Designing a minibinder against a bacterial Smr domain-containing protein

Target, an Smr domain-containing protein: MLKTINLEEGFPTVEQARQKMLRELDLARRAGHKGVKLIHGYGSSGVGGEIRLSVGRALQEMKRHGEIAFVIYGENWGISDPDTWALLKLRPSLKKEEDLGRKNRGITVVWF

Starting binder: MDYLDAAAGEDGLYNLTEEDKEILKEHGDEFSKFLEENEDYTEEDVDAAFEAANEAVLALRKANQ

Structure prediction before any mutation:
Amino acid sequence: MLKTINLEEGFPTVEQARQKMLRELDLARRAGHKGVKLIHGYGSSGVGGEIRLSVGRALQEMKRHGEIAFVIYGENWGISDPDTWALLKLRPSLKKEEDLGRKNRGITVVWF
Amino acid sequence: MDYLDAAAGEDGLYNLTEEDKEILKEHGDEFSKFLEENEDYTEEDVDAAFEAANEAVLALRKANQ
Repeated sequence: MLKTINLEEGFPTVEQARQKMLRELDLARRAGHKGVKLIHGYGSSGVGGEIRLSVGRALQEMKRHGEIAFVIYGENWGISDPDTWALLKLRPSLKKEEDLGRKNRGITVVWF
Repeated sequence: MDYLDAAAGEDGLYNLTEEDKEILKEHGDEFSKFLEENEDYTEEDVDAAFEAANEAVLALRKANQ
């Protein structure tokens, strides 16, 4: 079950969105959530594009430090992606997620 | 993290070969195309596509033993 974290609400700066992501990921992990869906936007805003890039860099750093297990970008959120395939084996209920297989570039899935 | 090790079995998901990944890509691309063409897909359609990919990977691993 994915907790949704919306990073584009309130027209934040890129840095504000990044800091929100860091806070909300930490809170979600401590609350026992197994994963989250980050909404950072697609196709409608240049700020959304920069948010996506900044978030992606931060997530890769977190993965390298062992803080998160998977970062699955929305365009890869589908059976063709090995990480997604493995996650669906572990958590069959994720097959119900509406973005699965849709190549939605406005979201990123994070699994702790 | 332990979930991924358990789901992948003794070899772990990190032991997927490039051939395994190619099979997953083929099955996943086919299903993504199906989703684009079928707005009314069901959870059973997702299950079937996933199981077909899983069975194909397992079959490849048996052939390589």

All structures and outcomes here are computed predictions, not experimental measurements.

Problem: The starting binder, our first incumbent, has no reliably modelled position on the target, so its contacts are unknown. What does the swap F50W in its third helix do?

Solution: The variant is predicted to bind more weakly. It cannot be placed reliably either, so the comparison is uncertain and has no structural explanation.

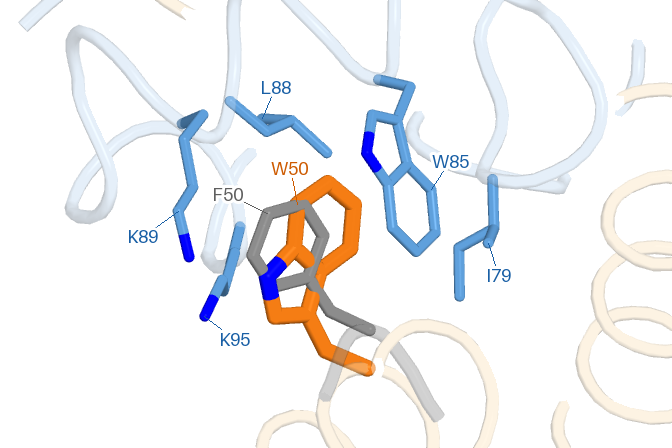
F50W with target I79, W85, L88, K89 and K95, showing the old side chain in gray, the new in orange and target residues in blue. Throughout, dashed lines are the polar contacts of just the one model drawn; only those that persist from model to model count as bonds in the text.

Problem: What about K25H/E39Y/V46S/D47E, spanning helix 2, a loop and helix 3, again with no known contacts?

Solution: Weaker binding is predicted. The placement remains uncertain, and no single swap can be blamed.

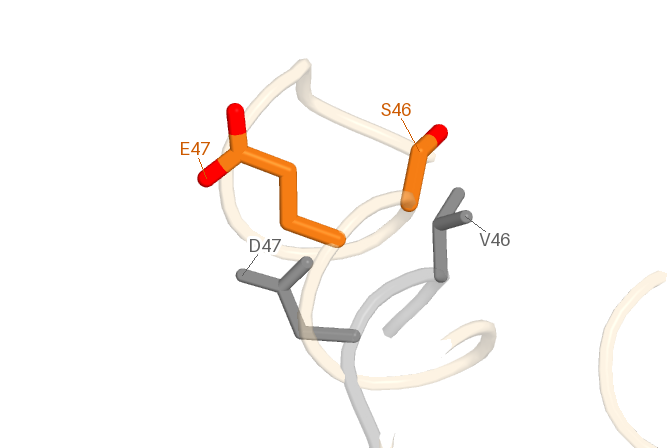
V46S/D47E, with the old binder overlaid on the new pose and no target residue close enough to draw.

Problem: How does F50D fare, replacing the aromatic ring with a short acid?

Solution: It too is predicted to bind more weakly, with no trustworthy pose to explain why. The starting binder stays.

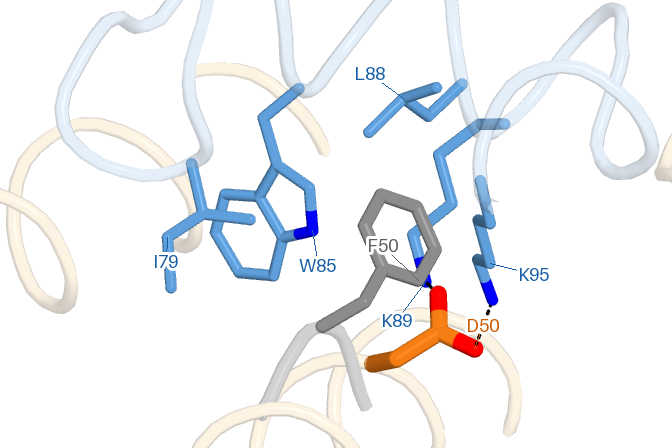
F50D with target I79, W85, L88, K89 and K95.

Problem: K25E reverses a charge in helix 2, where the lysine's contacts are unknown. What follows?

Solution: The variant is predicted to bind much more tightly and becomes the incumbent. It now has a defined pose, with E25 grazing target S80 and K103. An acid probably suits the neighborhood of K103 better than another positive charge does.

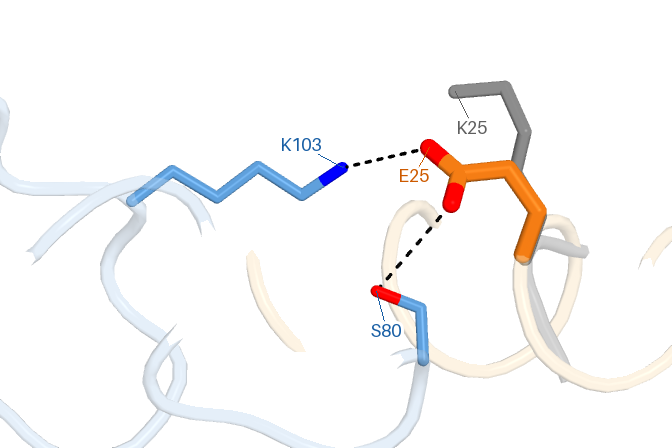
K25E with target S80 and K103, the old binder overlaid on the new pose.

Problem: Binder E18 has no lasting contact, F31 rests against target I79 and G101, A49 grazes target I79, and N54 lies against target W85. What does E18P/F31L/A49R/N54F do?

Solution: Predicted binding is tighter, and all four swaps carry forward. Each position keeps its former contacts, or lack of them. Elsewhere, binder A7, A8 and L24 gain contact with target W85, K89 and I79 respectively, while binder Y14 and A53 lose target P82 and W85. F54 may offer the tryptophan a better nonpolar partner, but its contribution is not isolated.

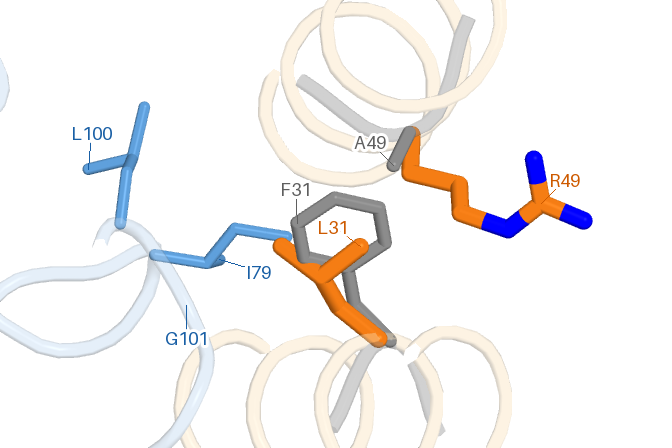
F31L/A49R with target I79, L100 and G101.

Problem: Binder L4, A7 and L13 all touch target W85, L4 also meets target L88, and A53 meets target I79. How does L4I/A7I/L13V/A53L compare?

Solution: It is predicted to bind much more weakly and loses its defined pose. All four residues remain nonpolar, so altered branching or added bulk may be spoiling a close fit.

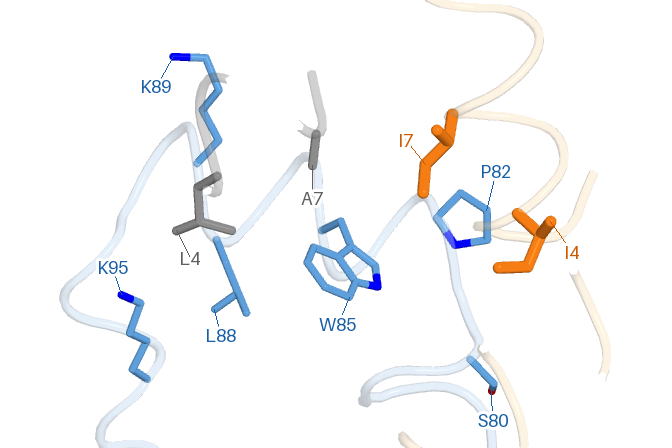
L4I/A7I overlaid on the incumbent's pose, with target residues including W85, L88 and K89.

Problem: Binder L24, L31, L35 and A53 together cover target I79, G101 and R102. What happens with L24F/L31Q/L35E/A53F?

Solution: Much weaker binding is predicted, with no reliable placement. Polar side chains at 31 and 35 may sacrifice nonpolar packing, and the new rings may crowd target I79.

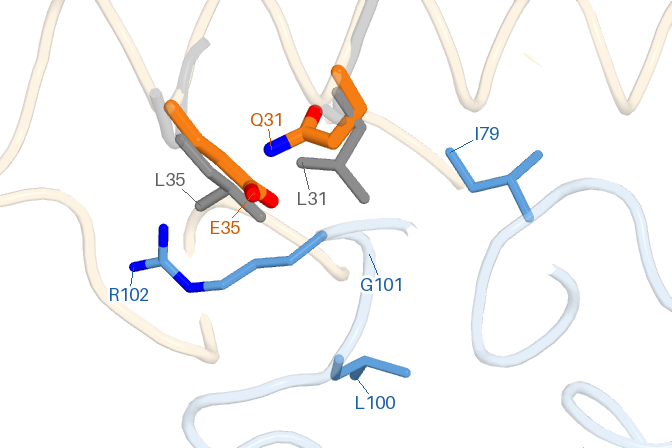
L31Q/L35E overlaid on the incumbent's pose, with target I79, L100, G101 and R102.

Problem: Binder E22 and N64 make no lasting contact, and E36 only brushes target R102. What is the effect of E22A/E36K/N64K?

Solution: The variant is predicted to bind much more weakly, and its pose becomes uncertain. Every swap makes the binder more positive, which plausibly suits this lysine- and arginine-bearing site poorly.

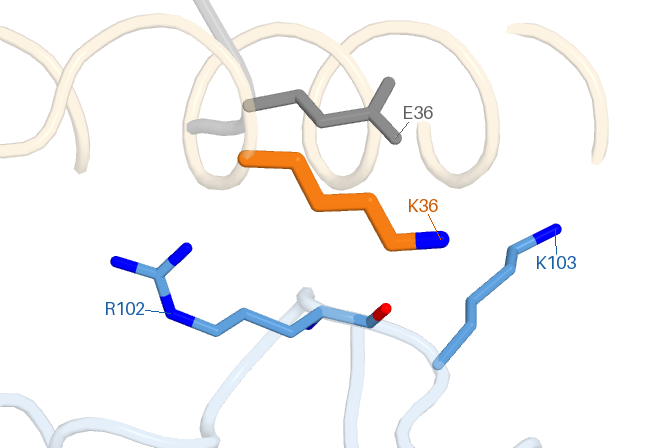
E36K overlaid on the incumbent's pose, with target R102 and K103.

Problem: Binder L24 touches target I79, Y41 brushes target E97, E98 and R102, and D47 forms a salt bridge with target K95. How does L24I/Y41F/D47N do?

Solution: Predicted binding is far weaker, without a dependable pose. Neutralizing D47 removes the charge its salt bridge needs, though the lost tyrosine hydroxyl or the reshaped residue 24 could also matter.

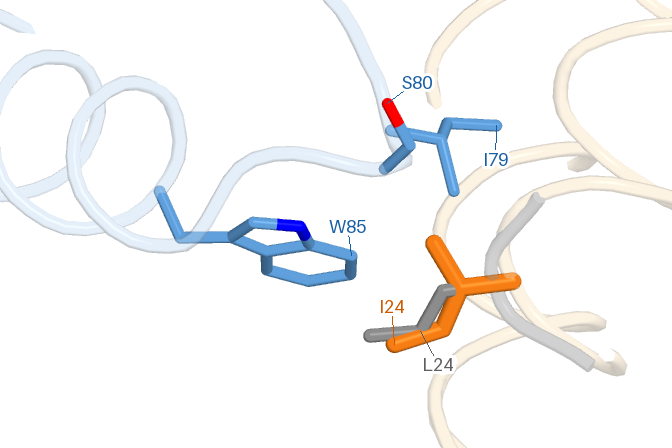
L24I overlaid on the incumbent's pose, with target I79, S80 and W85.

Problem: Binder E30, in helix 2, has no persistent contact with the target. What does E30A do?

Solution: This variant is predicted to bind much more weakly and can no longer be placed reliably. Contacts do not explain the result, although the loss of negative charge might contribute.

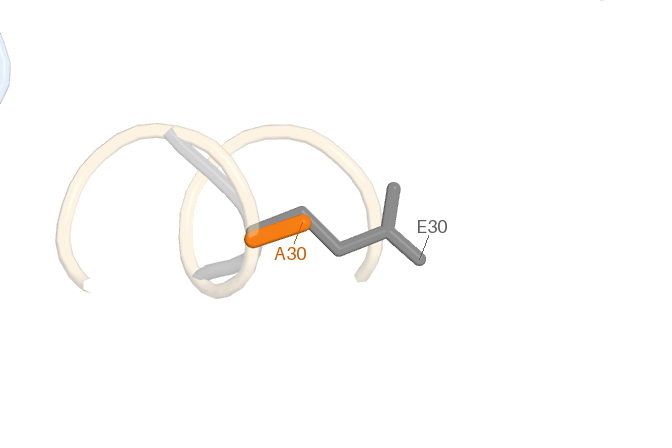
E30A overlaid on the incumbent's pose, with no target residue close enough to draw.

Problem: The binder's loop residue Y41 lightly touches target E97, E98 and R102. What comes of Y41Q alone?

Solution: Much weaker binding is predicted, and the pose is lost. Such light contacts hardly account for this, so perhaps the ring helps support the binder's own loop.

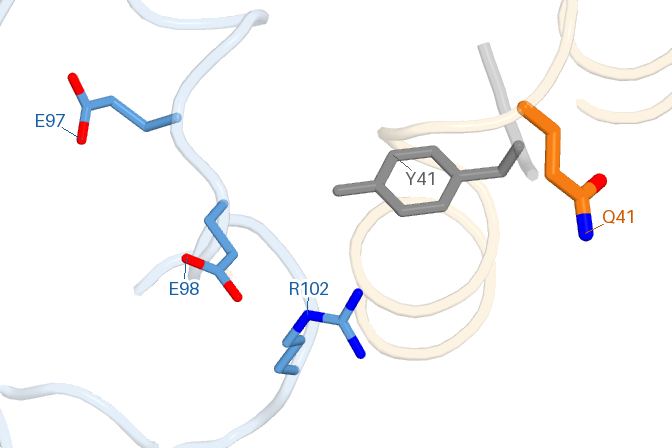
Y41Q overlaid on the incumbent's pose, with target E97, E98 and R102.

Problem: Binder A8 in helix 1 touches target K89, D20 has no lasting contact, and R49 grazes target I79. How does A8V/D20E/R49Y compare?

Solution: It is predicted to bind more tightly and takes over as incumbent. V8 reaches target W85 and A86 as well as K89, and binder A53 regains target W85. E20 still has no lasting contact, and Y49 only grazes I79. Valine's extra nonpolar surface is a likely reason, though the swaps are not tested separately.

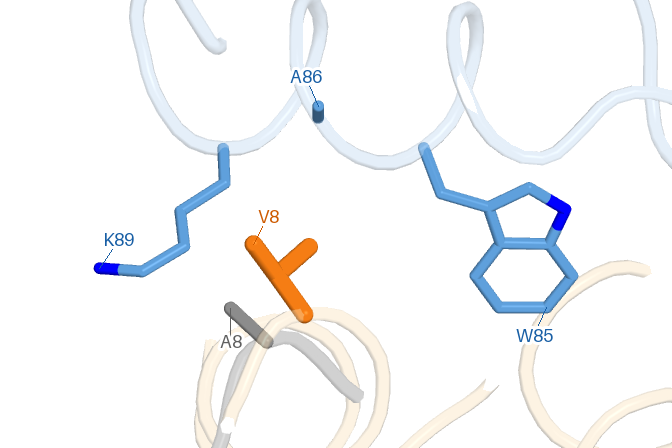
A8V with target W85, A86 and K89.

Problem: Binder F50 nestles among target G78, I79, T84, W85, L88 and L100. Binder L35 meets target G101 and R102, E36 brushes that arginine, and E43 touches target K95. What does L35Q/E36V/E43L/F50P do?

Solution: The variant is predicted to bind far more weakly, with no clear pose. Proline removes the ring and may distort helix 3, but the loss of two acids and a leucine could contribute too.

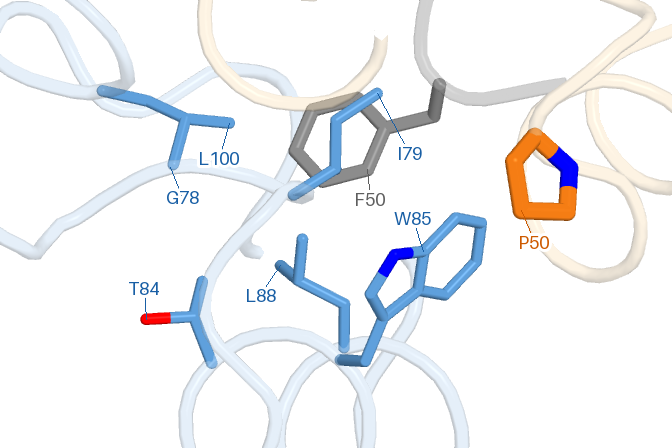
F50P with target G78, I79, T84, W85, L88 and L100.

Problem: Binder M1 touches target K95, A7 and V8 together cover target W85, A86 and K89, and Y41 brushes target E97, E98 and R102. What about M1W/A7I/V8D/Y41H?

Solution: Binding is predicted to be much weaker. W1 has no lasting contact, I7 touches W85 and K89, and H41 brushes only R102. D8 forms a salt bridge with K89 but gives up W85 and A86. The new charge pair apparently cannot offset the combined losses.

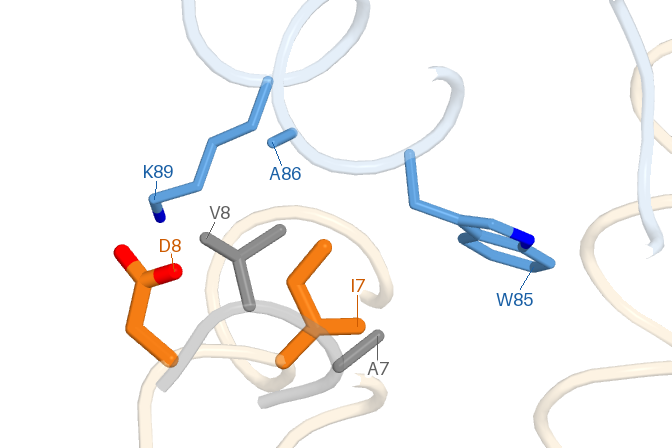
A7I/V8D with target W85, A86 and K89.

Problem: F50I changes only the binder residue sitting among target G78, I79, T84, W85, L88 and L100. How does isoleucine compare with phenylalanine?

Solution: The variant is predicted to bind much more weakly and has no reliable pose. Being nonpolar seems insufficient here. Together with the less certain tryptophan and aspartate results, this suggests a pocket suited to phenylalanine's size and flat shape.

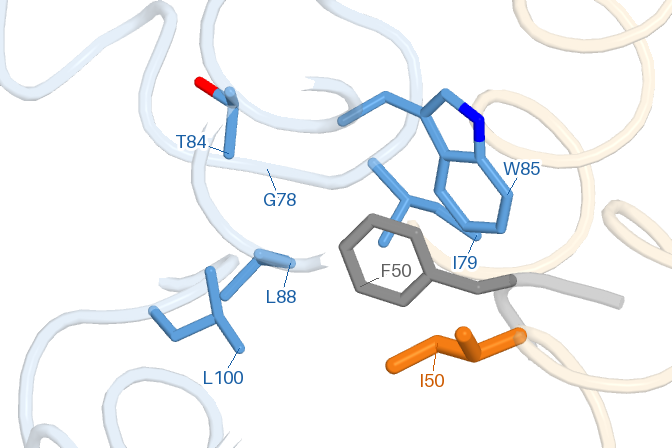
F50I with target G78, I79, T84, W85, L88 and L100.

Problem: Binder A6 and L58 lack lasting contacts, while V8 touches target W85, A86 and K89. What follows from A6E/V8A/L58M?

Solution: Weaker binding is predicted. E6 and M58 gain no lasting contacts, and A8 keeps only K89. This supports a packing role for valine without isolating it.

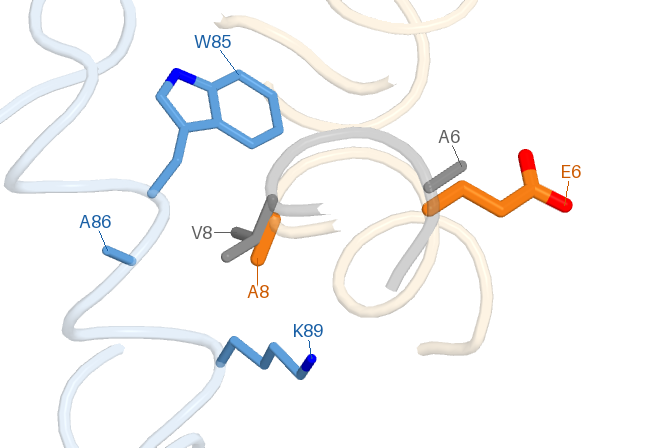
A6E/V8A with target W85, A86 and K89.

Problem: Binder L16 touches target P82, E25 now forms a salt bridge with target K103, Y41 brushes target E97, E98 and R102, and E43 meets target K95. How does L16F/E25A/Y41I/E43K fare?

Solution: It is predicted to bind more weakly. A25 merely grazes target S80, I41 has no lasting contact, and K43 shifts to target K96. F16 adds target W85 and binder Y14 gains target A86, but binder V8 loses both and L13 loses W85. The missing salt bridge, added positive charge and rearranged packing may all contribute.

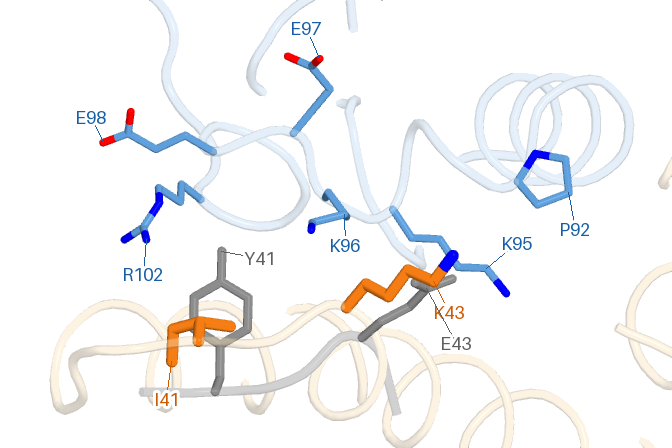
Y41I/E43K with target P92, K95, K96, E97, E98 and R102.

Problem: Binder M1, L13 and L24 touch target K95, W85 and I79 respectively, and V8 meets target W85, A86 and K89. What does M1E/V8T/L13K/L24Q do?

Solution: Predicted binding is weaker. E1 only grazes K95, T8 loses A86 but hydrogen-bonds to K89, and Q24 stays against I79. K13 leaves W85 to brush target D83 and A86. Binder Y3 gains a hydrogen bond to K95, and binder Y14 gains W85 as A53 loses it. The new hydrogen bonds probably do not repay the lost nonpolar packing.

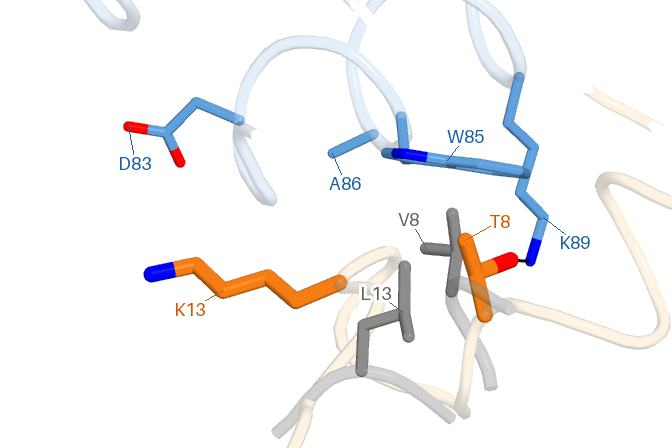
V8T/L13K with target D83, W85, A86 and K89.

Problem: Binder M1 lies against target K95. What is the effect of M1D?

Solution: Predicted binding is essentially unchanged, so the incumbent stays. D1 forms a salt bridge with K95, which at an exposed chain end may be worth no more than the packing it replaces.

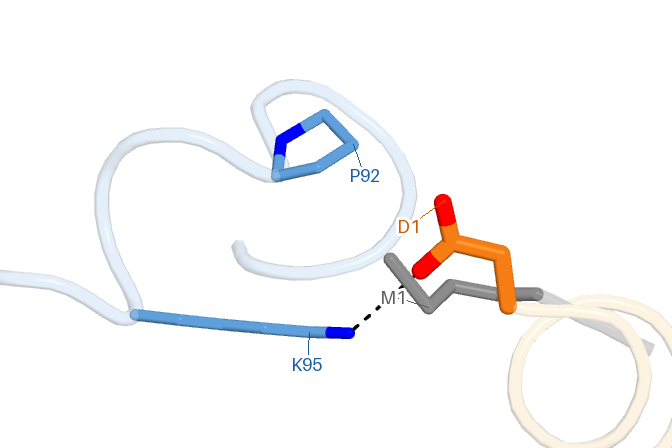
M1D with target P92 and K95.

The best design overall carries A8V/E18P/D20E/K25E/F31L/A49Y/N54F. It has a confidently modelled interface and is predicted to bind much more tightly than the start.

Final binder: MDYLDAAVGEDGLYNLTPEEKEILEEHGDELSKFLEENEDYTEEDVDAYFEAAFEAVLALRKANQ

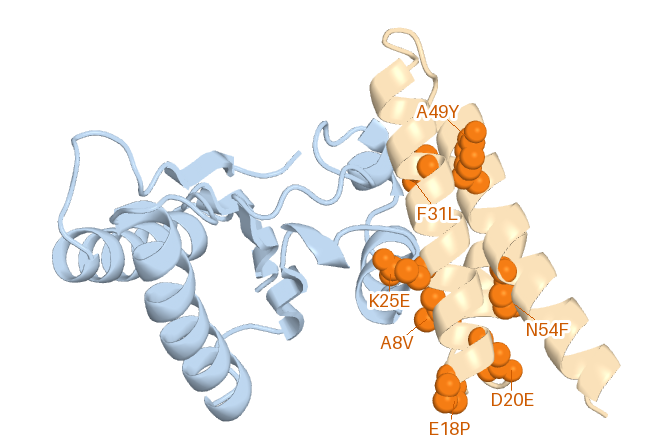
The final complex, with the target pale blue, the binder pale orange and side chains that differ from the start as orange spheres.

The predictions favor a closely fitted nonpolar surface over target I79 and W85, centered on phenylalanine at binder position 50. Binder Y3, L4, A7, V8, L13 and F54 surround target W85, binder L24, H27 and L31 cover target I79, and the small A53 touches both. Binder L16 and L35 extend the packing to target P82, G101 and R102. Most evidence beyond F50 comes from grouped swaps or modelled contacts alone.

Around this core, the predictions favor acids facing the target's lysines: binder E25 and D29 with K103, D5 with K89, and E43 and D47 with K95. Of these, only E25 is supported by a single swap, and the extra salt bridge from position 1 brings no predicted gain. Keeping binder E30 and Y41 is also favored, despite their scant contact with the target. The predictions argue against replacing F50, making the binder more positive, enlarging A7 or A53, and trading nonpolar contacts for polar ones, although the last two appear only alongside other swaps.